Scientist: The target is a DUF4189 domain-containing protein from unclassified Cyanobacteriota, possibly just one domain of it: MKFAMQTTKLWLASLGLMATATAVRAEPPGVFYSWRATNTDVPQCITQAEEALMAQNLTAIQADATSVAGRSEDITAVFICLDNAVSTPASTTVMIIVAGTDDEQTVAMREALKTSF

The starting antibody Fv, numbered sequentially along its heavy chain (HC) and light chain (LC), is: VH: QVQLQQSGAELVKPGASVKLSCTPSGFSINRVGIQWVKQRPEQGLEWIGRIFARFNDIKYDPKFQGKATITADTSSNTAYLQLSSLTSEDTAVYYCASNAPGGKNPYIFDYWGQGTTVTVSS VL: DIEMTQSPSSLGVSVGEKVTMSCKSSQNLFDDDNGDNLLAWYQQKPGQSPKLLIYWASTRASGVPDRFTGTGSGTDFTLTISSVKAEDLAVYYCQQYFYLPVTFGAGTKLELK

Predicted structure:
């Protein structure tokens, strides 16, 4: 778990040219997600998800029958593939969940994974 | 060039079993769904079933349950179709097919094997 | 199962003619979630394996000549060959992949005169 905390003293010690330094506290990571339906089976969805994680240079990739996770230093990303057998037999809902320490970077990764998938 | 290599023709007796093979060339079986399709003389195409070998996830057309057994061996990059209790109705060409790796939908058959003819002498 | 009905069962044509053939499904093949019709067309020449021509009803597969055009939506689909060549002698099959089991039409046989 990475949280950035800064103290007012750290900012003041760094030259005092800007706004007063604030105390940096450990914050929970930002979590951003999206989902969409796809016209594929769960196994194919997992394969595509794994390939998308690799295309975005995420490592430590772990997959099971319904999910794939990957990491960088500052980001954890997870694909979840849900079978929509009620509507169409070859329909899968893919959910992309990205957690990270910097909101802009985390949202950018979510968008990159949506495109790579 | 990428293709699916199938085993050779089979001449078999009624009541016997046969095991056909399908080996992708140039890509891993784990990246695609391997489909099996039956074609009887002067007749159309019938989907038998498919396997996602990576997860051993198998589905059949109900008409072929009990007749067909689909398996795969990822270490040899090969999928298999076993047909049991053969009758004259099983005389056909059997194709394997797959989607392209990185492809769109596993039921869009980008690649087809050359087919294996099974002849059941009744 | 989704029944696929192709017509006509066979066609005799001359080189250079325009050909159309029909494929009708017993159920709607339009995937509302992705905006695609889940229908494909295959060509099978004598003594050969089937070859993918069209997927999503209208998208040509790589390397397929532009004289082959798929149209239609929902339950009614058409394959058109704008100017038939001698090498187009084949049986043409439609396939739905909306529901399992995947099902094919009985085929339309194209014969050259």
């Amino acid at each position: 778990m990475k949280f950035a905390m800064q103290t007012t003293k750290l900012w003041l010690a760094s030259l005092g040219l800007m706004a007063t330094a604030t105390a940096v506290r450990a914050e929970p990571p930002g979590v951003f997600y999206s989902w969409r339906a796809t016209n594929t089976d769960v196994p194919q969805c997992i394969t595509q998800a794994e390939e998308a994680l690799m295309a975005q240079n995420l490592t430590a990739i772990q997959a099971d029958a319904t999910s794939v996770a990957g990491r960088s230093e500052d980001i954890t990303a997870v694909f979840i593939c849900l079978d929509n057998a009620v509507s169409t037999p070859a329909s899968t809902t893919v959910m992309i969940i990205v957690a990270g320490t910097d909101d802009e970077q985390t949202v950018a990764m979510r968008e990159a994974l949506k495109t790579s998938f | 060039q990428v293709q699916l290599q199938q085993s050779g023709a089979e001449l078999v007796k009624p009541g016997a079993s046969v095991k056909l093979s399908c080996t992708p060339s140039g890509f891993s079986i784990n990246r695609v769904g391997i489909q099996w399709v039956k074609q009887r003389p002067e007749q159309g195409l019938e989907w038998i079933g498919r396997i996602f070998a990576r997860f051993n996830d198998i589905k059949y057309d109900p008409k072929f349950q009990g007749k067909a057994t689909i398996t795969a061996d990822t270490s040899s990059n090969t999928a298999y179709l076993q047909l049991s209790s053969l009758t004259s109705e099983d005389t056909a060409v059997y194709y394997c097919a797959s989607n392209a790796p990185g492809g769109k939908n596993p039921y869009i058959f980008d690649y087809w094997g050359q087919g294996t003819t099974v002849t059941v002498s009744s | 199962d989704i029944e696929m009905t192709q017509s006509p069962s066979s066609l005799g044509v001359s080189v250079g003619e325009k050909v159309t053939m029909s494929c009708k499904s017993s159920q709607n093949l339009f995937d509302d979630d992705n905006g695609d019709n889940l229908l494909a067309w295959y060509q099978q020449k004598p003594g050969q394996s089937p070859k993918l021509l069209i997927y999503w009803a209208s998208t040509r597969a790589s390397g397929v000549p532009d004289r082959f055009t798929g149209t239609g939506s929902g339950t009614d689909f058409t394959l058109t060959i704008s100017s038939v060549k001698a090498e187009d002698l084949a049986v043409y099959y439609c396939q739905q992949y909306f529901y399992l089991p995947v099902t094919f039409g009985a085929g339309t046989k194209l014969e050259l005169k």

Colleague: Every structure and outcome here is computed, and none rests on measured binding.

Scientist: What does HC Pro106→Glu + LC Tyr97→Phe + LC Leu100→Tyr do?

Colleague: HC Pro106 rests against target Thr40 and Gln44, LC Leu100 meets target Pro89, and LC Tyr97 has no consistent contact. The mutant ranks better and becomes the parent for further changes. The glutamate keeps proline's contacts and hydrogen-bonds to the backbone of target Asp41, despite their like charges. LC Tyr100 also bonds to Asp41, while LC Phe97 gains no partner. The new bonds may explain the gain, though no change is isolated.

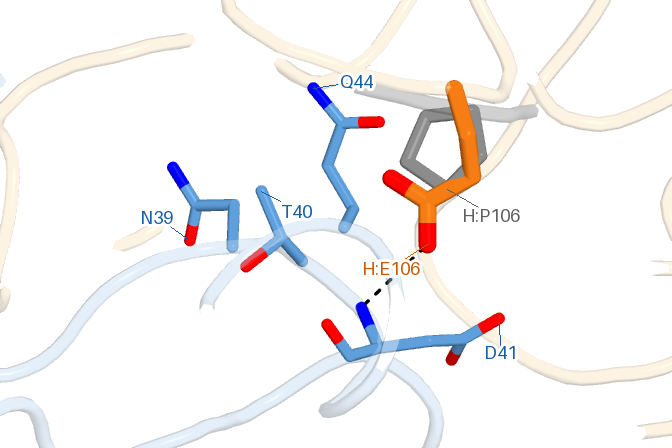
HC Pro106→Glu, with the old side chain gray, the new one orange, and target Asn39, Thr40, Asp41 and Gln44 blue. Here and below, any dashes link polar atoms that lie close in one sampled model; the text goes by what most predictions agree on, which may be fewer bonds.

Scientist: And HC Phe52→Tyr + LC Tyr100→Phe?

Colleague: HC Phe52 lies against target Pro43 and Gln44, while LC Tyr100 bonds to target Asp41 and touches Pro89. This ranks worse, so the parent stays. Both rings keep their packing, but the bond to Asp41 disappears, and HC Lys104 loses its packing against target Phe117. Removing the LC hydroxyl is a plausible cause, although adding one on HC may contribute.

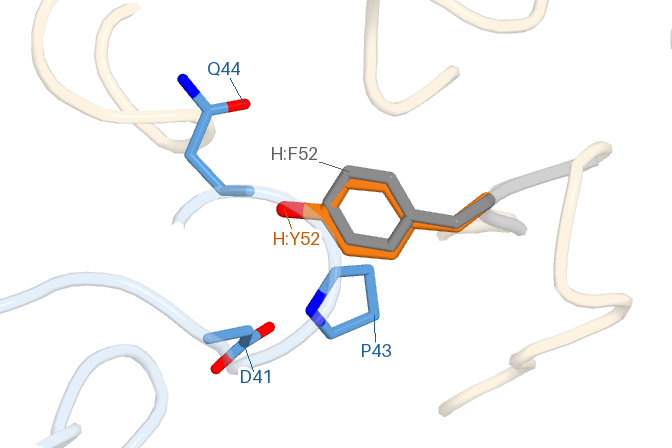
HC Phe52→Tyr beside target Asp41, Pro43 and Gln44.

Scientist: How about HC Phe55→Met + LC Phe98→Leu?

Colleague: HC Phe55 covers target Pro43, Ile46 and Ala65, whereas LC Phe98 only grazes target Pro89. The pair is predicted to be very harmful, and the antibody can no longer be placed reliably. That nonpolar patch may prefer a broad ring to flexible methionine, but the two effects cannot be separated.

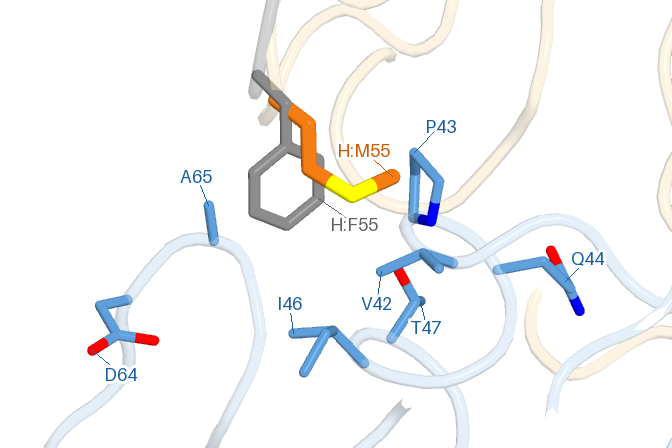
HC Phe55→Met, overlaid on the parent's pose, with target Val42, Pro43, Gln44, Ile46, Thr47, Asp64 and Ala65.

Scientist: What happens with HC Asn99→Arg?

Colleague: The asparagine just reaches target Gln44. The mutant ranks far worse. Arginine presses against Gln44 and new contacts form elsewhere, but HC Gly103 loses its backbone bond to Gln44, and HC Lys104 lets go of target Phe117. The longer side chain probably disturbs how HC CDR3 sits.

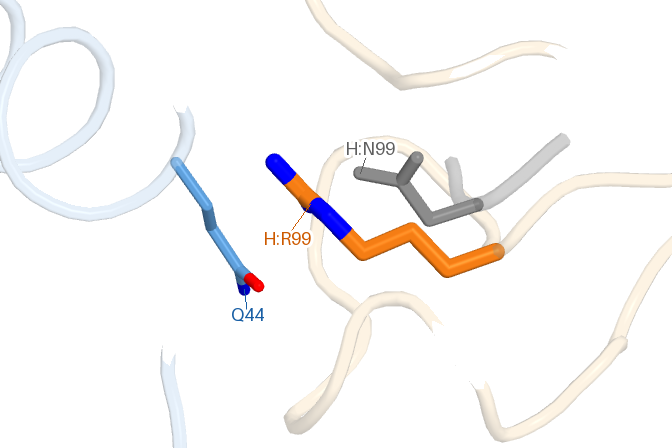
HC Asn99→Arg next to target Gln44.

Scientist: What about HC Glu106→Asp + LC Phe98→Tyr?

Colleague: The glutamate fits against target Thr40, Asp41 and Gln44 and bonds to the Asp41 backbone; the phenylalanine brushes target Pro89. This ranks far below the parent, with no dependable binding position. Aspartate keeps the charge but is a carbon shorter, so reach may matter, though the added LC hydroxyl could also be responsible.

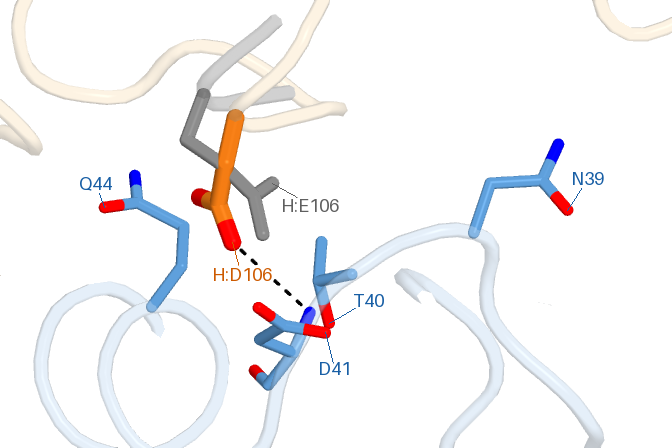
HC Glu106→Asp among target Asn39, Thr40, Asp41 and Gln44.

Scientist: How does HC Asn99→Leu + HC Lys104→Pro + LC Leu38→Tyr fare?

Colleague: HC Asn99 skims target Gln44, and LC Leu38 touches target Asn39. HC Lys104 bonds to the backbone of target Ser116 and Phe117 and leans on the latter. The combination is predicted to be harmful. Leucine meets Gln44 and tyrosine keeps Asn39, but proline makes only glancing contacts. The antibody shifts, breaking the salt bridge from HC Arg50 to target Asp41. Proline cannot donate lysine's hydrogen bonds and restricts the backbone, which may help explain the shift.

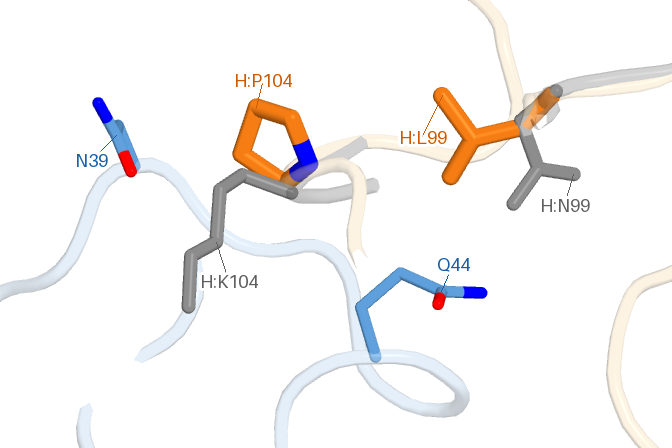
HC Lys104→Pro + HC Asn99→Leu near target Asn39 and Gln44, with the parent overlaid on the new pose.

Scientist: And HC Tyr107→Trp + LC Asp36→Leu + LC Phe98→Ile?

Colleague: HC Tyr107 touches and hydrogen-bonds to target Asp41. LC Asp36 and LC Phe98 have faint contacts with target Asn39 and Pro89, respectively. The set is predicted to be harmless, ranking about level, and the parent stays. Tryptophan loses the Asp41 bond, leucine has no regular partner, and isoleucine remains peripheral. Two LC hydrogen bonds also go, but HC Asn99 gains one to target Gln44, perhaps partly compensating.

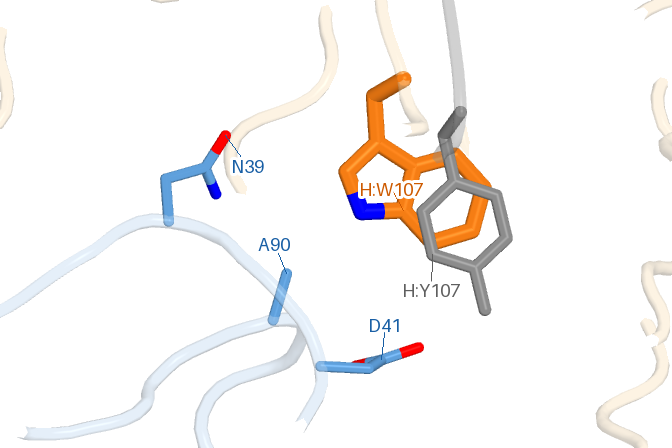
HC Tyr107→Trp with target Asn39, Asp41 and Ala90.

Scientist: What does HC Asn105→Phe do alone?

Colleague: The asparagine hydrogen-bonds to the backbone of target Asn39. Its replacement is predicted to be very harmful, leaving the complex's arrangement uncertain. Phenylalanine cannot make that bond and is probably too bulky for this polar spot.

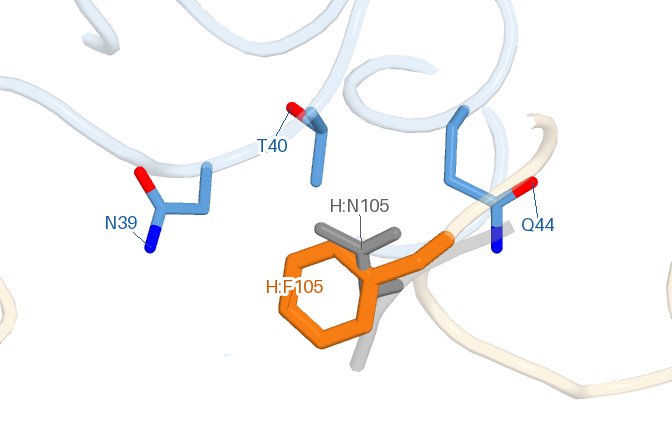
HC Asn105→Phe near target Asn39, Thr40 and Gln44.

Scientist: And LC Tyr100→Gln?

Colleague: The tyrosine bonds to target Asp41 and lies against Pro89. Glutamine ranks better, giving a new parent. It keeps the bond and gives up the packing, while LC Phe98 settles against Pro89 and HC Lys59 gains a salt bridge to Asp41. This suggests that the position needs a hydrogen-bond donor more than a ring, and that a slimmer one lets its neighbors close in.

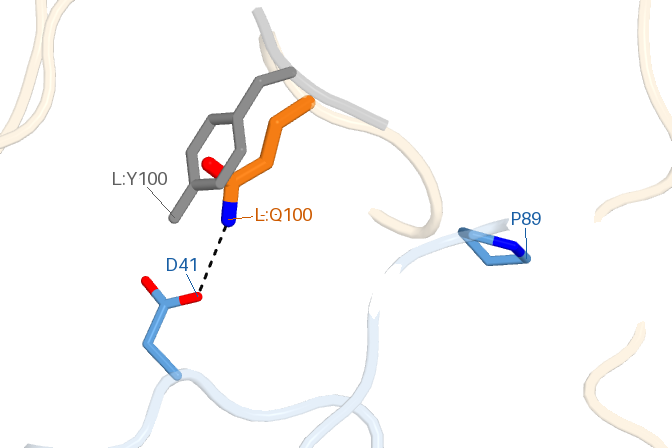
LC Tyr100→Gln with target Asp41 and Pro89.

Scientist: What comes of HC Arg31→His + HC Phe55→Met?

Colleague: The arginine forms a salt bridge with target Glu51, and the phenylalanine covers target Pro43 and Ile46. The mutant ranks far worse and yields no trustworthy pose. Histidine, shorter and mostly neutral, would probably weaken the bridge. Methionine at HC 55 again accompanies a large drop, but again alongside another change.

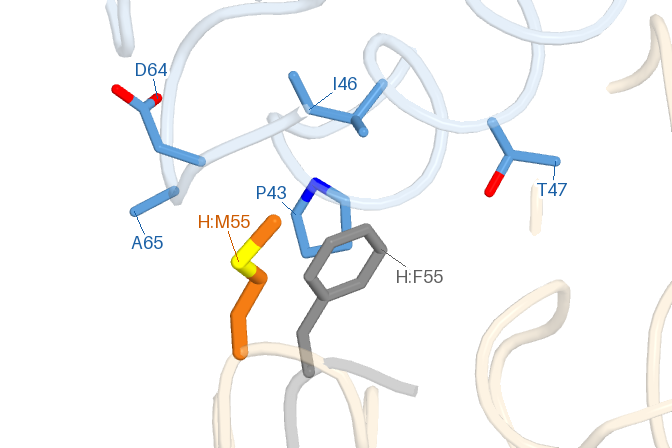
HC Phe55→Met beside target Pro43, Ile46, Thr47, Asp64 and Ala65.

Scientist: How about HC Tyr107→Lys + LC Asp33→Ser?

Colleague: The tyrosine bonds to target Asp41, and the aspartate sits against target Ala37. The pair is predicted to be helpful, and this mutant becomes the parent. Lysine makes a salt bridge with Asp41 and bonds to the backbone of target Asn39. Serine hardly reaches Ala37, and LC Asp31 loses its bond to Asn39. Another positive charge beside Asp41 seems the likeliest benefit, though removing the LC acid may also help.

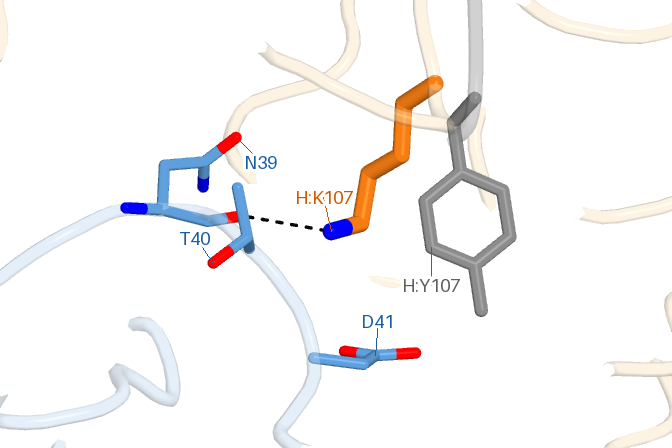
HC Tyr107→Lys next to target Asn39, Thr40 and Asp41.

Scientist: What about HC Phe52→His + HC Lys59→Tyr + HC Asn105→Phe?

Colleague: In that order, the old residues touch target Pro43 and Gln44, pair with target Asp41, and bond to target Asn39. The mutant ranks far worse, and its placement is too uncertain to read contacts from. HC Asn105→Phe is already damaging alone in an earlier parent and could suffice, so this says little about the other two.

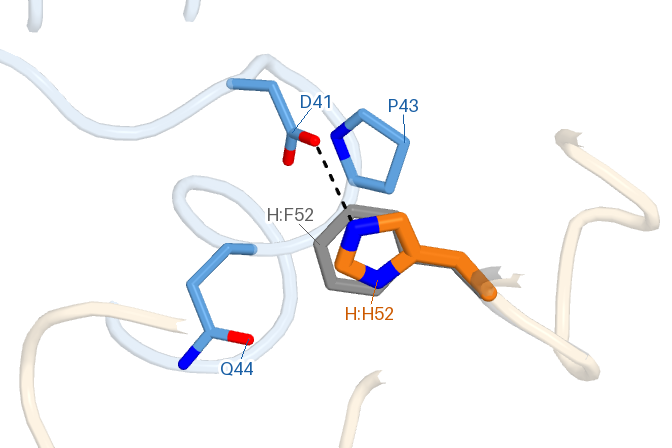
HC Phe52→His near target Asp41, Pro43 and Gln44.

Scientist: And LC Ser33→Thr?

Colleague: Serine makes only light contact with target Ala37. The change is predicted to be harmless but brings no gain, so serine stays. Threonine, with its extra methyl, fits more closely against Ala37, which suggests that this contact counts for little.

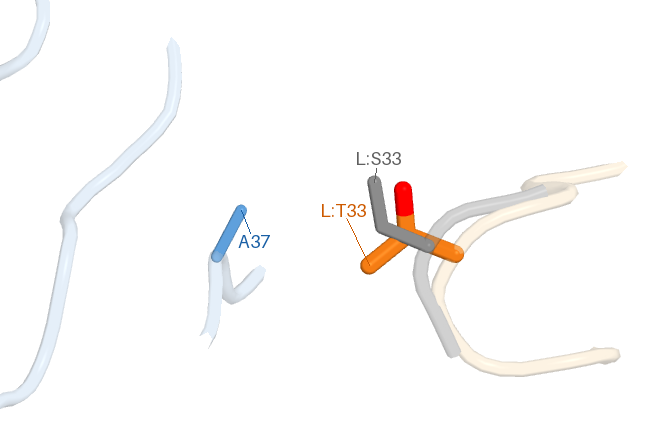
LC Ser33→Thr beside target Ala37.

Scientist: How does HC Phe52→Asn + LC Phe97→Leu fare?

Colleague: HC Phe52 rests on target Pro43 and Gln44, and LC Phe97 now grazes target Asn39. Together the changes are predicted to be very harmful, and no clear binding arrangement emerges. Asparagine offers much less packing surface than the ring, while leucine might alter how the antibody's loops are supported.

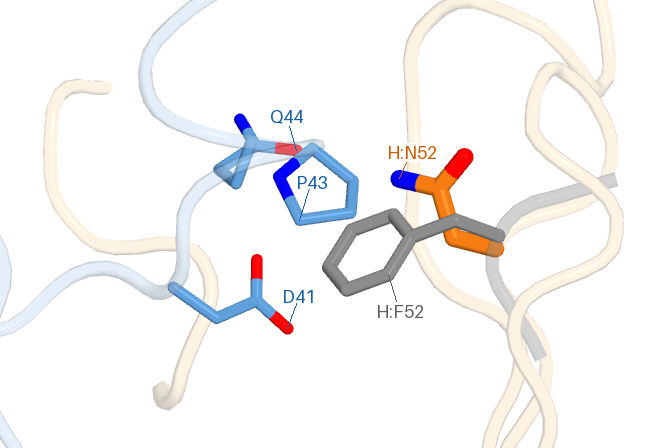
HC Phe52→Asn with target Asp41, Pro43 and Gln44.

Scientist: What does HC Phe52→Arg do?

Colleague: It replaces the same ring over target Pro43 and Gln44, with nothing else changed. The mutant ranks far worse, and the antibody cannot be positioned with confidence. A flexible, charged side chain seems a poor substitute for a flat, nonpolar face against this helix.

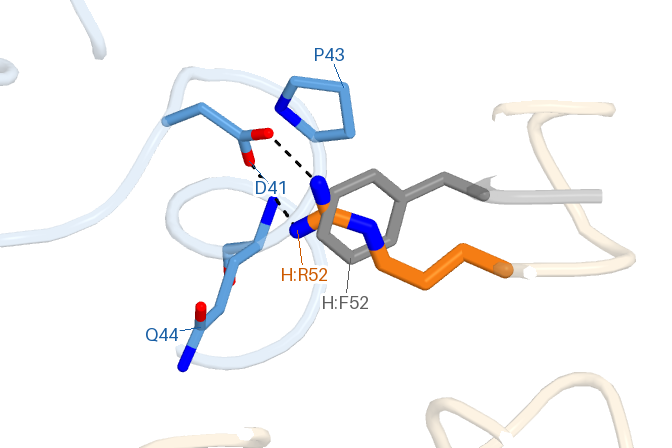
HC Phe52→Arg alongside target Asp41, Pro43 and Gln44.

Scientist: And HC Arg31→Asn + HC Asn105→Gln + LC Phe97→His?

Colleague: HC Arg31 pairs with target Glu51, HC Asn105 bonds to target Asn39, and LC Phe97 brushes that same residue. This ranks far below the parent. Glutamine bonds to both the side chain and backbone of Asn39, and histidine stays marginal, but HC Asn31 only skims target Thr47. Losing the salt bridge may outweigh the contacts gained, though any of the changes could contribute.

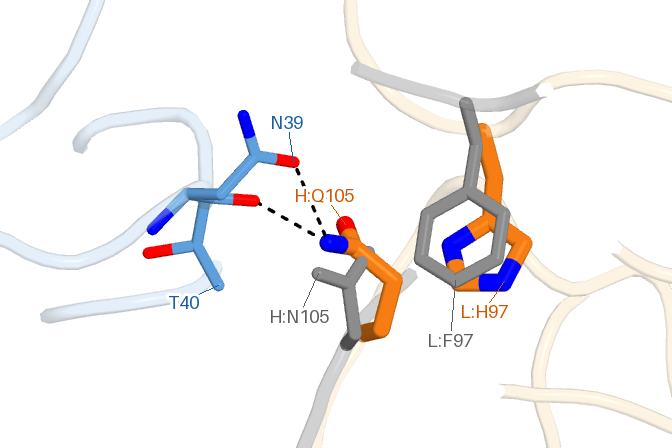
HC Asn105→Gln + LC Phe97→His near target Asn39 and Thr40.

Scientist: Which design is best overall?

Colleague: The one carrying HC Pro106→Glu + HC Tyr107→Lys + LC Asp33→Ser + LC Tyr97→Phe + LC Leu100→Gln. It ranks far better than the start, and its interface is predicted with confidence.

Its sequence is: VH: QVQLQQSGAELVKPGASVKLSCTPSGFSINRVGIQWVKQRPEQGLEWIGRIFARFNDIKYDPKFQGKATITADTSSNTAYLQLSSLTSEDTAVYYCASNAPGGKNEKIFDYWGQGTTVTVSS VL: DIEMTQSPSSLGVSVGEKVTMSCKSSQNLFDDSNGDNLLAWYQQKPGQSPKLLIYWASTRASGVPDRFTGTGSGTDFTLTISSVKAEDLAVYYCQQFFYQPVTFGAGTKLELK

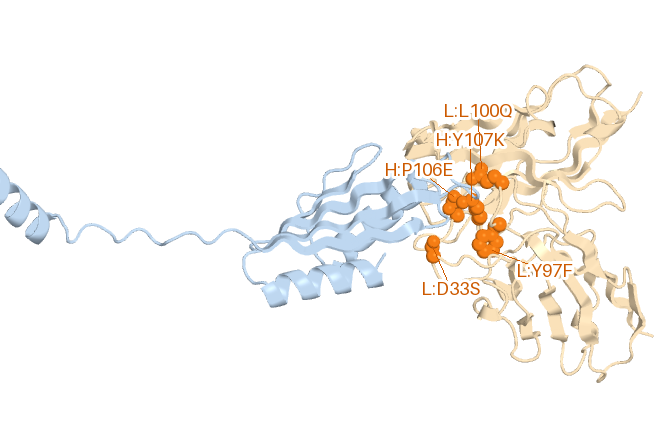
The final complex, with the target pale blue, the antibody pale orange, and side chains that differ from the start as orange spheres.

Scientist: So what does this target want from a binder?

Colleague: The predictions favor surrounding target Asp41 with positive charges and hydrogen-bond donors: HC Arg50, HC Lys59, HC Lys107 and LC Gln100. Along the same target loop, they favor a small amide at HC 105 for Asn39 and glutamate at HC 106 for the Asp41 backbone. On the target helix, HC Phe52 and HC Phe55 supply rings over Pro43, Gln44 and Ile46, while HC Arg54 and HC Arg31 pair with Glu50 and Glu51. HC Lys104 holds the target's end at Phe117.

They disfavor arginine at HC 52 or HC 99 and phenylalanine at HC 105. Less certainly, since those changes come in combinations, they argue against losing HC Arg31, HC Phe55 or HC Lys104, shortening HC Glu106, or removing the donor at LC 100. LC 33 looks more forgiving, accepting serine and threonine about equally.